# Antibody variants against human DnaJ homolog subfamily A member 3

The target is human DnaJ homolog subfamily A member 3.

Target sequence: GSSGSSGDYYQILGVPRNASQKEIKKAYYQLAKKYHPDTNKDDPKAKEKFSQLAEAYEVLSDEVKRKQYDAYGSGPSSG

Starting antibody Fv, numbered sequentially along each chain: VH: EVQLQESGPSLVKPSQTLSLTCSVTGDSFFHFYWSWIRKFPGNKLEYMGYILLVFSTDYHPSLKSRISITRDTSKNQHYLQLSSVTTEDTATYYCANLFIPYWGEGTLVTVSA VL: DIVLTQSPATLSVTPGDSVSLSCRASQSIDGVVHWYQQKSHESPRLLIKYGDERASGIPSRFSGSGSGTDFTLSINSVETEDFGMYFCQQDFEIPHTFGGGTKLEIK

This is the structural model for those sequences.
């Protein structure tokens, strides 16, 4: 992977790299609901997954940030 | 079912800080971003910004210098602070989750000397 | 910022008429447009998401269409409870902007 820590944001959301904004937003909604802390109390793996989802969504759900990510991957070391 | 309720002062003087609270009850989706939207006289809606958990915020560029959106997960509350208000900030303020969606009832805030 | 221009500003109709409300974006928004209804002293109510998907509980007389920069909300056979304000909103990029609204009123 580009960062080597968790895979890229598209993999985290379970969507293809050419996913539409609609697909990204719907995928985030379903995954965030699944890993909601209220339904996964005291589960450190669910908390970690939720944090990864939030990070991926923050970047991919805004088209400007997404374009920057696509140009540099998950860790733009040159930027 | 999620319910959102805004609370705070209905009247704020110019140059003061407007502080509003959004209380969330029911099935909490604090995984999703929570937004503040305001409706001006004349029916114009403005998206002010959001908080996605407590990890990140993003604000309307015109408000960046004077807006703060924060959260207290132990209370299931989100907060809006808007500093240095003027009469141009008179509006009905809504908290919302735009994915489901859920909207609060809105609270009218008047900025007047 | 992406500007959403709604037209007409006001639409006066008789119950039973069929109407179309326009929302034009200043750039292509990949269909990430949502339509809301707002009646006096009420919160906005989502009608259509992503250009053409009816939200849960919304009557079939409401439909959405369009692509690129041009989007339409259609109401087939307007009912008396449909009068009020209608807003489009884009969720394609921050800041998420709203159109100026169309007021649907009784003729």

All structures and binding effects here are computed, so however plausible, they remain unmeasured predictions.

## Aromatic positions in the heavy and light loops

The first variant is heavy Tyr50Arg + light Asp91Thr. Heavy Tyr50 grazes target Glu58 and Lys65, while light Asp91 packs against target Lys25 and holds it with a salt bridge and a backbone hydrogen bond. Predicted affinity decreases sharply from the starting design, which remains the incumbent. No reliable pose emerges. Removing a negative charge near one lysine and adding a positive charge near another could both hurt.

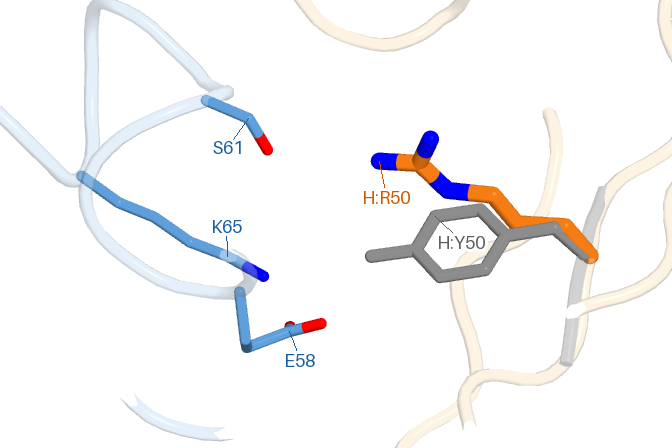
Heavy Tyr50Arg is overlaid on the earlier pose near target Glu58, Ser61 and Lys65, with the old side chain gray, the new one orange and target residues blue. Each close-up shows one of several predicted models, with close polar atoms joined by dashes; a bond that most other predictions lack is treated as absent in the text.

In heavy Tyr33Lys + light Asp52Ser, the tyrosine rests against target Tyr57 and the aspartate has no lasting contact. The result is a large decrease in predicted affinity, with no dependable placement of the antibody. A flexible, charged lysine may be a poor substitute for a ring beside an aromatic target residue.

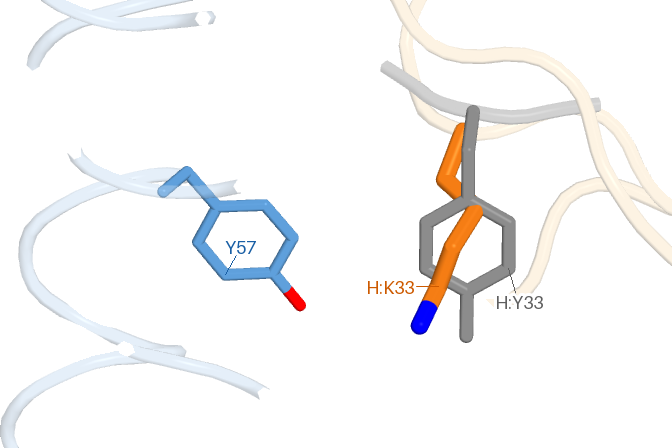
Heavy Tyr33Lys is overlaid on the earlier pose beside target Tyr57.

Heavy Tyr50Phe + heavy Leu52Gly alters two CDR-H2 residues: Tyr50 skims target Glu58 and Lys65, and Leu52 packs on Glu58. Predicted affinity increases, and this variant becomes the incumbent. Phe50 makes no steady contact and Gly52 only brushes Glu58. Nearby, however, heavy Tyr33 gains packing on target Tyr28 and Glu58, and heavy Leu53 on target Ala54, although heavy Phe32 leaves Tyr28. Removing bulk may let these neighbors settle closer.

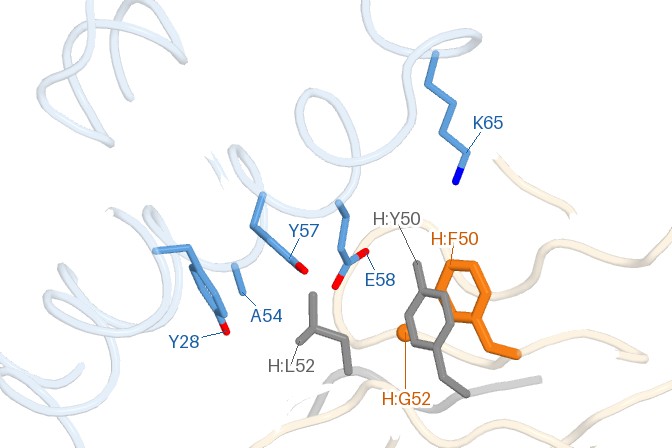
Heavy Leu52Gly + heavy Tyr50Phe is shown with target Tyr28, Ala54, Tyr57, Glu58 and Lys65.

Next comes heavy Gly52Ser + light Tyr50Ser. The glycine hardly reaches target Glu58, whereas the CDR-L2 tyrosine lies across target Lys22, Lys25 and Lys26. Predicted affinity decreases steeply, and the pose is uncertain. Serine cannot cover the lysines' hydrocarbon stems as a ring can, though losing glycine's flexibility could also contribute.

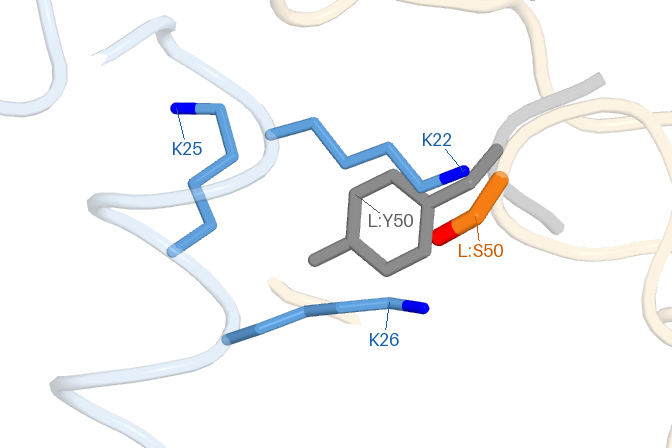
Light Tyr50Ser is overlaid on the earlier pose near target Lys22, Lys25 and Lys26.

## CDR-H1, CDR-H3 and the target's lysine-rich helix

Heavy Phe29Ile + heavy Phe99Met replaces one ring with no steady target contact and another that packs on target Tyr28, Tyr29 and Tyr57. Here predicted affinity increases, and both replacements enter the incumbent. Ile29 packs on target Lys33 and His36 and adds a backbone hydrogen bond to His36. Met99 keeps Tyr28 and Tyr57. The new CDR-H1 foothold may explain the gain, though it is not tested separately. Light Asp91 loses its salt bridge to target Lys25, so that bridge appears dispensable.

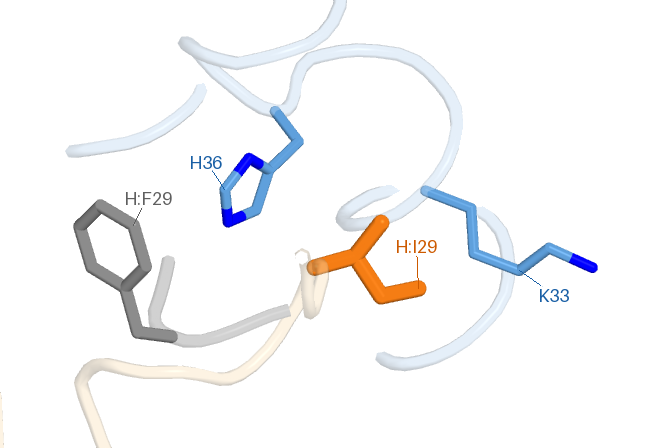
Heavy Phe29Ile is shown with target Lys33 and His36, the old binder overlaid on the new pose.

Heavy Phe32Leu + light Tyr50Gln changes the ring touching target Phe50 and the ring spanning target Lys22, Lys25 and Lys26. A large decrease in predicted affinity follows. Leu32 still reaches Phe50, but Gln50 engages only Lys22, through packing and a backbone hydrogen bond. The pose shifts, and heavy Ile29 loses its Lys33 packing and His36 hydrogen bond. Salt bridges from light Asp52 and Asp91 to target Lys22 and Lys25, respectively, do not compensate, suggesting that broad coverage of these lysines matters more than charge pairing.

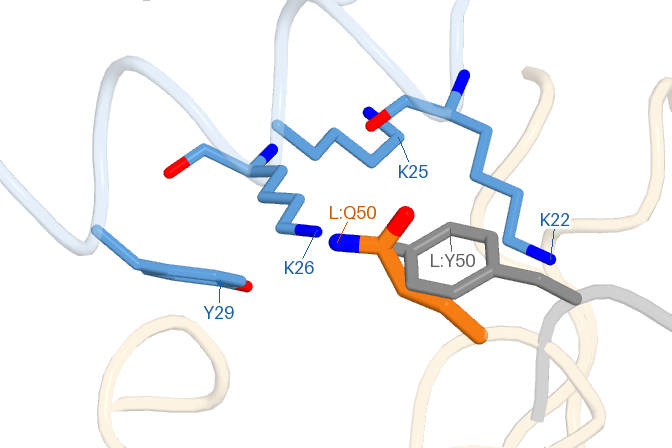
Light Tyr50Gln is shown with target Lys22, Lys25, Lys26 and Tyr29.

## CDR-H2, CDR-L3 and the target's acidic face

In heavy Phe55Gly + light Phe92Leu, Phe55 covers target Glu55, Glu58 and Val59, with a backbone hydrogen bond to Glu58. Phe92 packs on target Gln21 and Glu63 and bonds backbone to backbone with Glu63. Predicted affinity decreases. Leu92 preserves those contacts, but Gly55 keeps none, making it the likelier cause. Heavy Tyr33 also moves from target Tyr28 toward Ala54 and Tyr57.

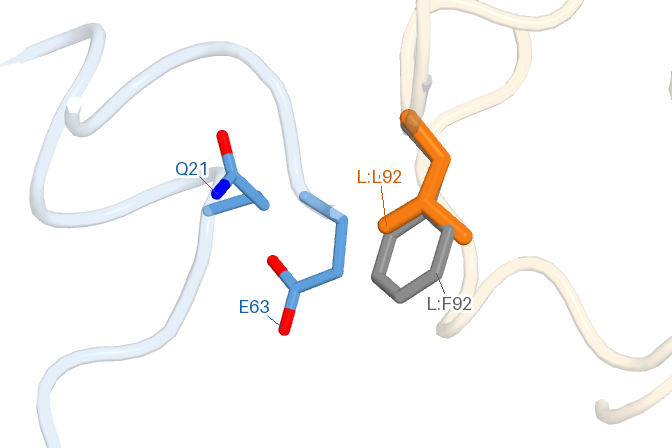
Light Phe92Leu is shown with target Gln21 and Glu63.

Heavy Val54Arg + light Asp91Trp enlarges two interface residues. Val54 packs on target Ala54, Glu55 and Glu58, and Asp91 on target Lys25; they also make backbone hydrogen bonds to Glu58 and Lys25, respectively. Predicted affinity decreases greatly, with no credible pose. Arginine might seem suited to the glutamates, but either large side chain could crowd a close-fitting site.

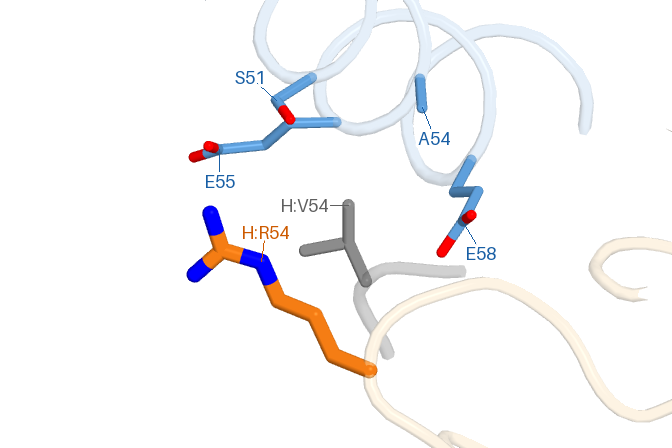
Heavy Val54Arg is overlaid on the earlier pose near target Ser51, Ala54, Glu55 and Glu58.

The pair heavy Phe30Ser + heavy Phe55Gly removes the ring on target Tyr28, Tyr29 and Ala32 and the ring on target Glu55, Glu58 and Val59. The decrease in predicted affinity is large. No trustworthy pose is found, perhaps because nonpolar packing is stripped from two helices at once.

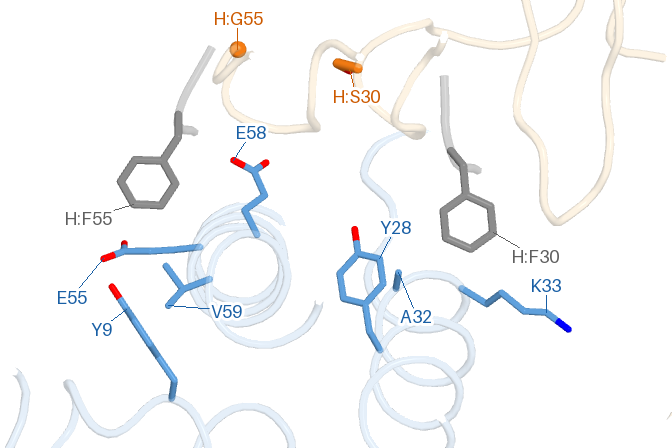
Heavy Phe55Gly + heavy Phe30Ser is overlaid on the earlier pose with target Tyr9, Tyr28, Ala32, Lys33, Glu55, Glu58 and Val59.

With heavy Gly52His + light Phe92Asn, the starting points are a glycine grazing target Glu58 and a ring against target Gln21 and Glu63. This variant's predicted affinity decreases. His52 packs on target Ala54 and hydrogen bonds to target Tyr28, but heavy Tyr33 loses its own bond to Tyr28, and heavy Phe30 loses packing on Tyr28 and Ala32. Asn92 retains only the backbone bond to Glu63. Histidine may merely displace existing contacts while asparagine gives up useful packing.

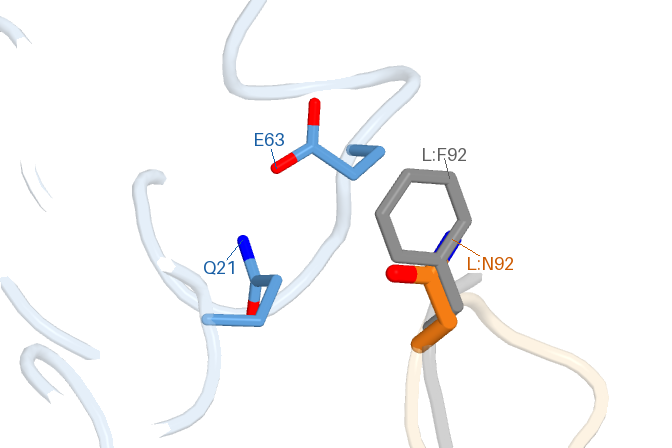
Light Phe92Asn is shown with target Gln21 and Glu63.

## Heavy-chain positions around the central contacts

Heavy Phe50Tyr + heavy Pro101Gly restores the original tyrosine and replaces a CDR-H3 proline; neither outgoing residue steadily touches the target. Predicted affinity increases, giving a new incumbent with both replacements. Tyr50 only grazes target Glu58, Gly101 makes no stable contact, and heavy Phe30 loses packing on target Tyr28. The contacts do not explain the gain, though glycine might let CDR-H3 relax.

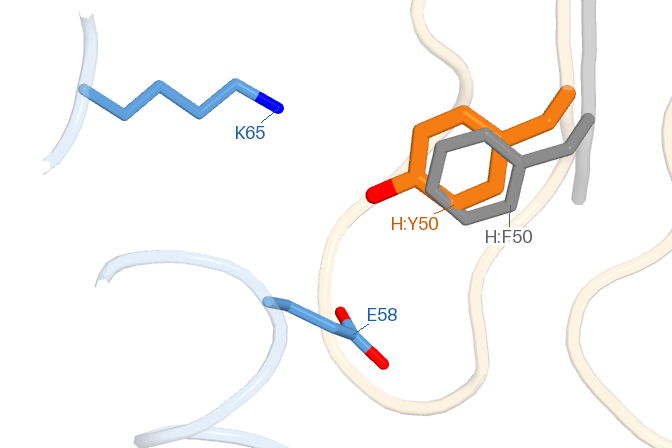
Heavy Phe50Tyr is shown with target Glu58 and Lys65.

In heavy Tyr33His + heavy Asp58Asn, Tyr33 hydrogen bonds to target Tyr28 and packs on Tyr28 and Glu58. Asp58 forms a salt bridge with target Lys65 but sits near the like-charged target Asp62. The pair decreases predicted affinity. His33 keeps the hydrogen bond without the packing, Asn58 scarcely reaches Lys65, and heavy Leu53 and Val54 lose their backbone bonds to Glu58. These losses apparently outweigh any relief of repulsion.

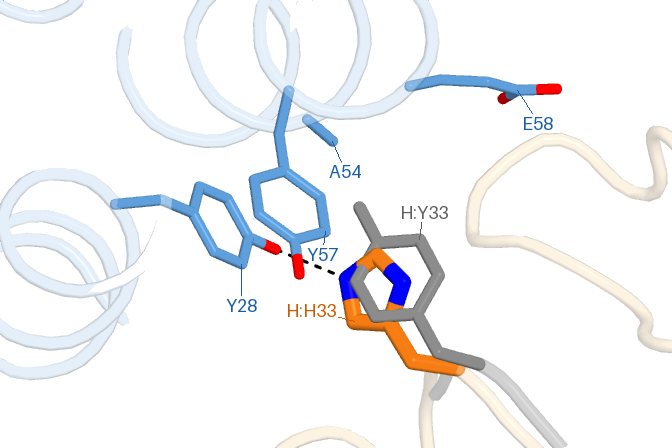
Heavy Tyr33His is shown with target Tyr28, Ala54, Tyr57 and Glu58.

## CDR-L3 beside target Asp62 and Glu63

Light Phe92Glu + light Ile94Phe replaces the ring on target Gln21 and Glu63 and the isoleucine on target Asp62. Predicted affinity decreases markedly. Both backbone hydrogen bonds, to Glu63 and Asp62, survive. However, Glu92 loses Gln21 and sets a negative charge against Glu63, while Phe94 fails to pack on Asp62. Repulsion and poorer shape fit probably combine.

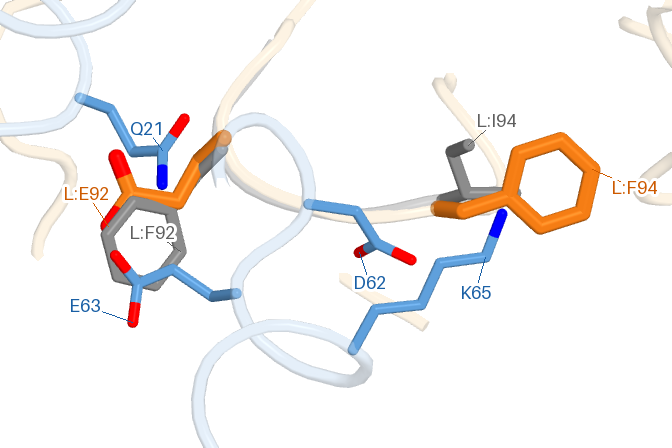
Light Phe92Glu + light Ile94Phe is shown with target Gln21, Asp62, Glu63 and Lys65.

## The tip of CDR-H2

For heavy Val54Ser + heavy Ile100Glu, the valine packs on target Ala54 and Glu55 and bonds through its backbone to target Glu58, while the isoleucine just reaches target Tyr29. There is a decrease in predicted affinity. Glu100 packs on Tyr29, but Ser54 merely brushes Glu58, and heavy Leu53 loses its backbone bond there. Valine's compact nonpolar shape may help seat the whole loop.

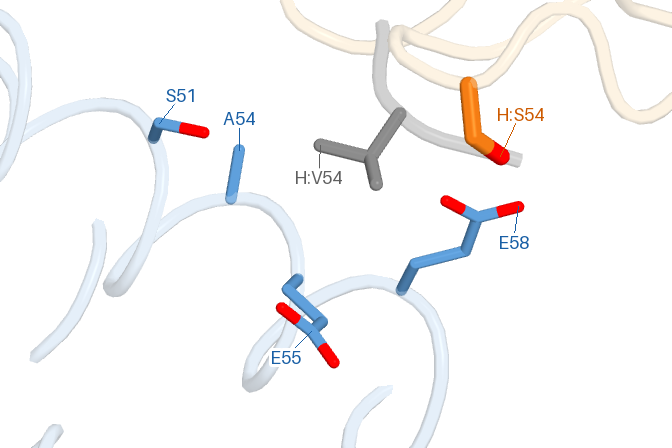
Heavy Val54Ser is shown with target Ser51, Ala54, Glu55 and Glu58.

Heavy Phe55Gly + light Ile29Val removes the ring over target Glu55, Glu58 and Val59 and shortens a CDR-L1 residue with no steady contact. Against the incumbent, predicted affinity decreases. Neither new residue holds the target. Heavy Ser56 gains a hydrogen bond to Glu58, but heavy Val54 loses its own, and heavy Tyr33 loses its bond to target Tyr28. Every variant carrying Gly55 fares worse, which implicates the missing ring, although it is never removed alone.

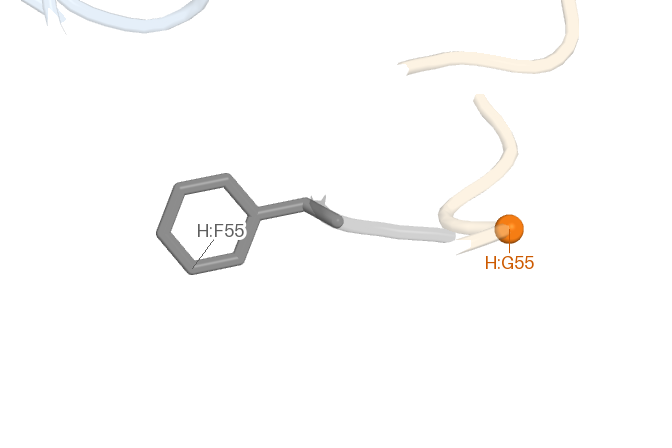
Heavy Phe55Gly is shown with the old binder overlaid on the new pose and no target residue close enough to draw.

## What the target wants from a binder

The best design carries heavy Phe29Ile + heavy Leu52Gly + heavy Phe99Met + heavy Pro101Gly. Its predicted affinity is far above that of the start, and its interface is modelled with confidence.

Its sequence is: VH: EVQLQESGPSLVKPSQTLSLTCSVTGDSIFHFYWSWIRKFPGNKLEYMGYIGLVFSTDYHPSLKSRISITRDTSKNQHYLQLSSVTTEDTATYYCANLMIGYWGEGTLVTVSA VL: DIVLTQSPATLSVTPGDSVSLSCRASQSIDGVVHWYQQKSHESPRLLIKYGDERASGIPSRFSGSGSGTDFTLSINSVETEDFGMYFCQQDFEIPHTFGGGTKLEIK

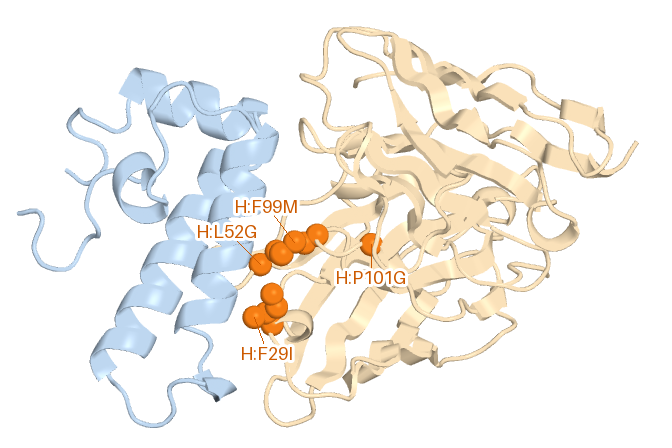
The whole final complex is shown with the target pale blue, the binder pale orange and side chains that differ from the start as orange spheres.

The predictions favor nonpolar and aromatic packing, even over charged target residues. In the heavy chain, Leu53, Val54 and Phe55 cover the helix from target Phe50 to Val59 while their backbones bond to Glu58. Heavy Tyr33 links target Tyr28 and Glu58, heavy Met99 lies among target Tyr28, Tyr29 and Tyr57, and heavy Ile29 reaches target Lys33 and His36. Glycine is favored at heavy 52 and 101.

In the light chain, the predictions favor a tyrosine at 50 across target Lys22, Lys25 and Lys26, a nonpolar side chain at 92 against target Gln21 and Glu63, and isoleucine at 94 on target Asp62. Acidic partners complement the target's lysines: light Glu53 for Lys22 and Lys26, and heavy Asp58 for Lys65.

The predictions disfavor shrinking the rings at heavy 33, heavy 55 or light 50, putting large side chains at heavy 54 or light 91, and placing an acid beside target Glu63. Because every variant combines replacements, these preferences for individual positions remain inferences.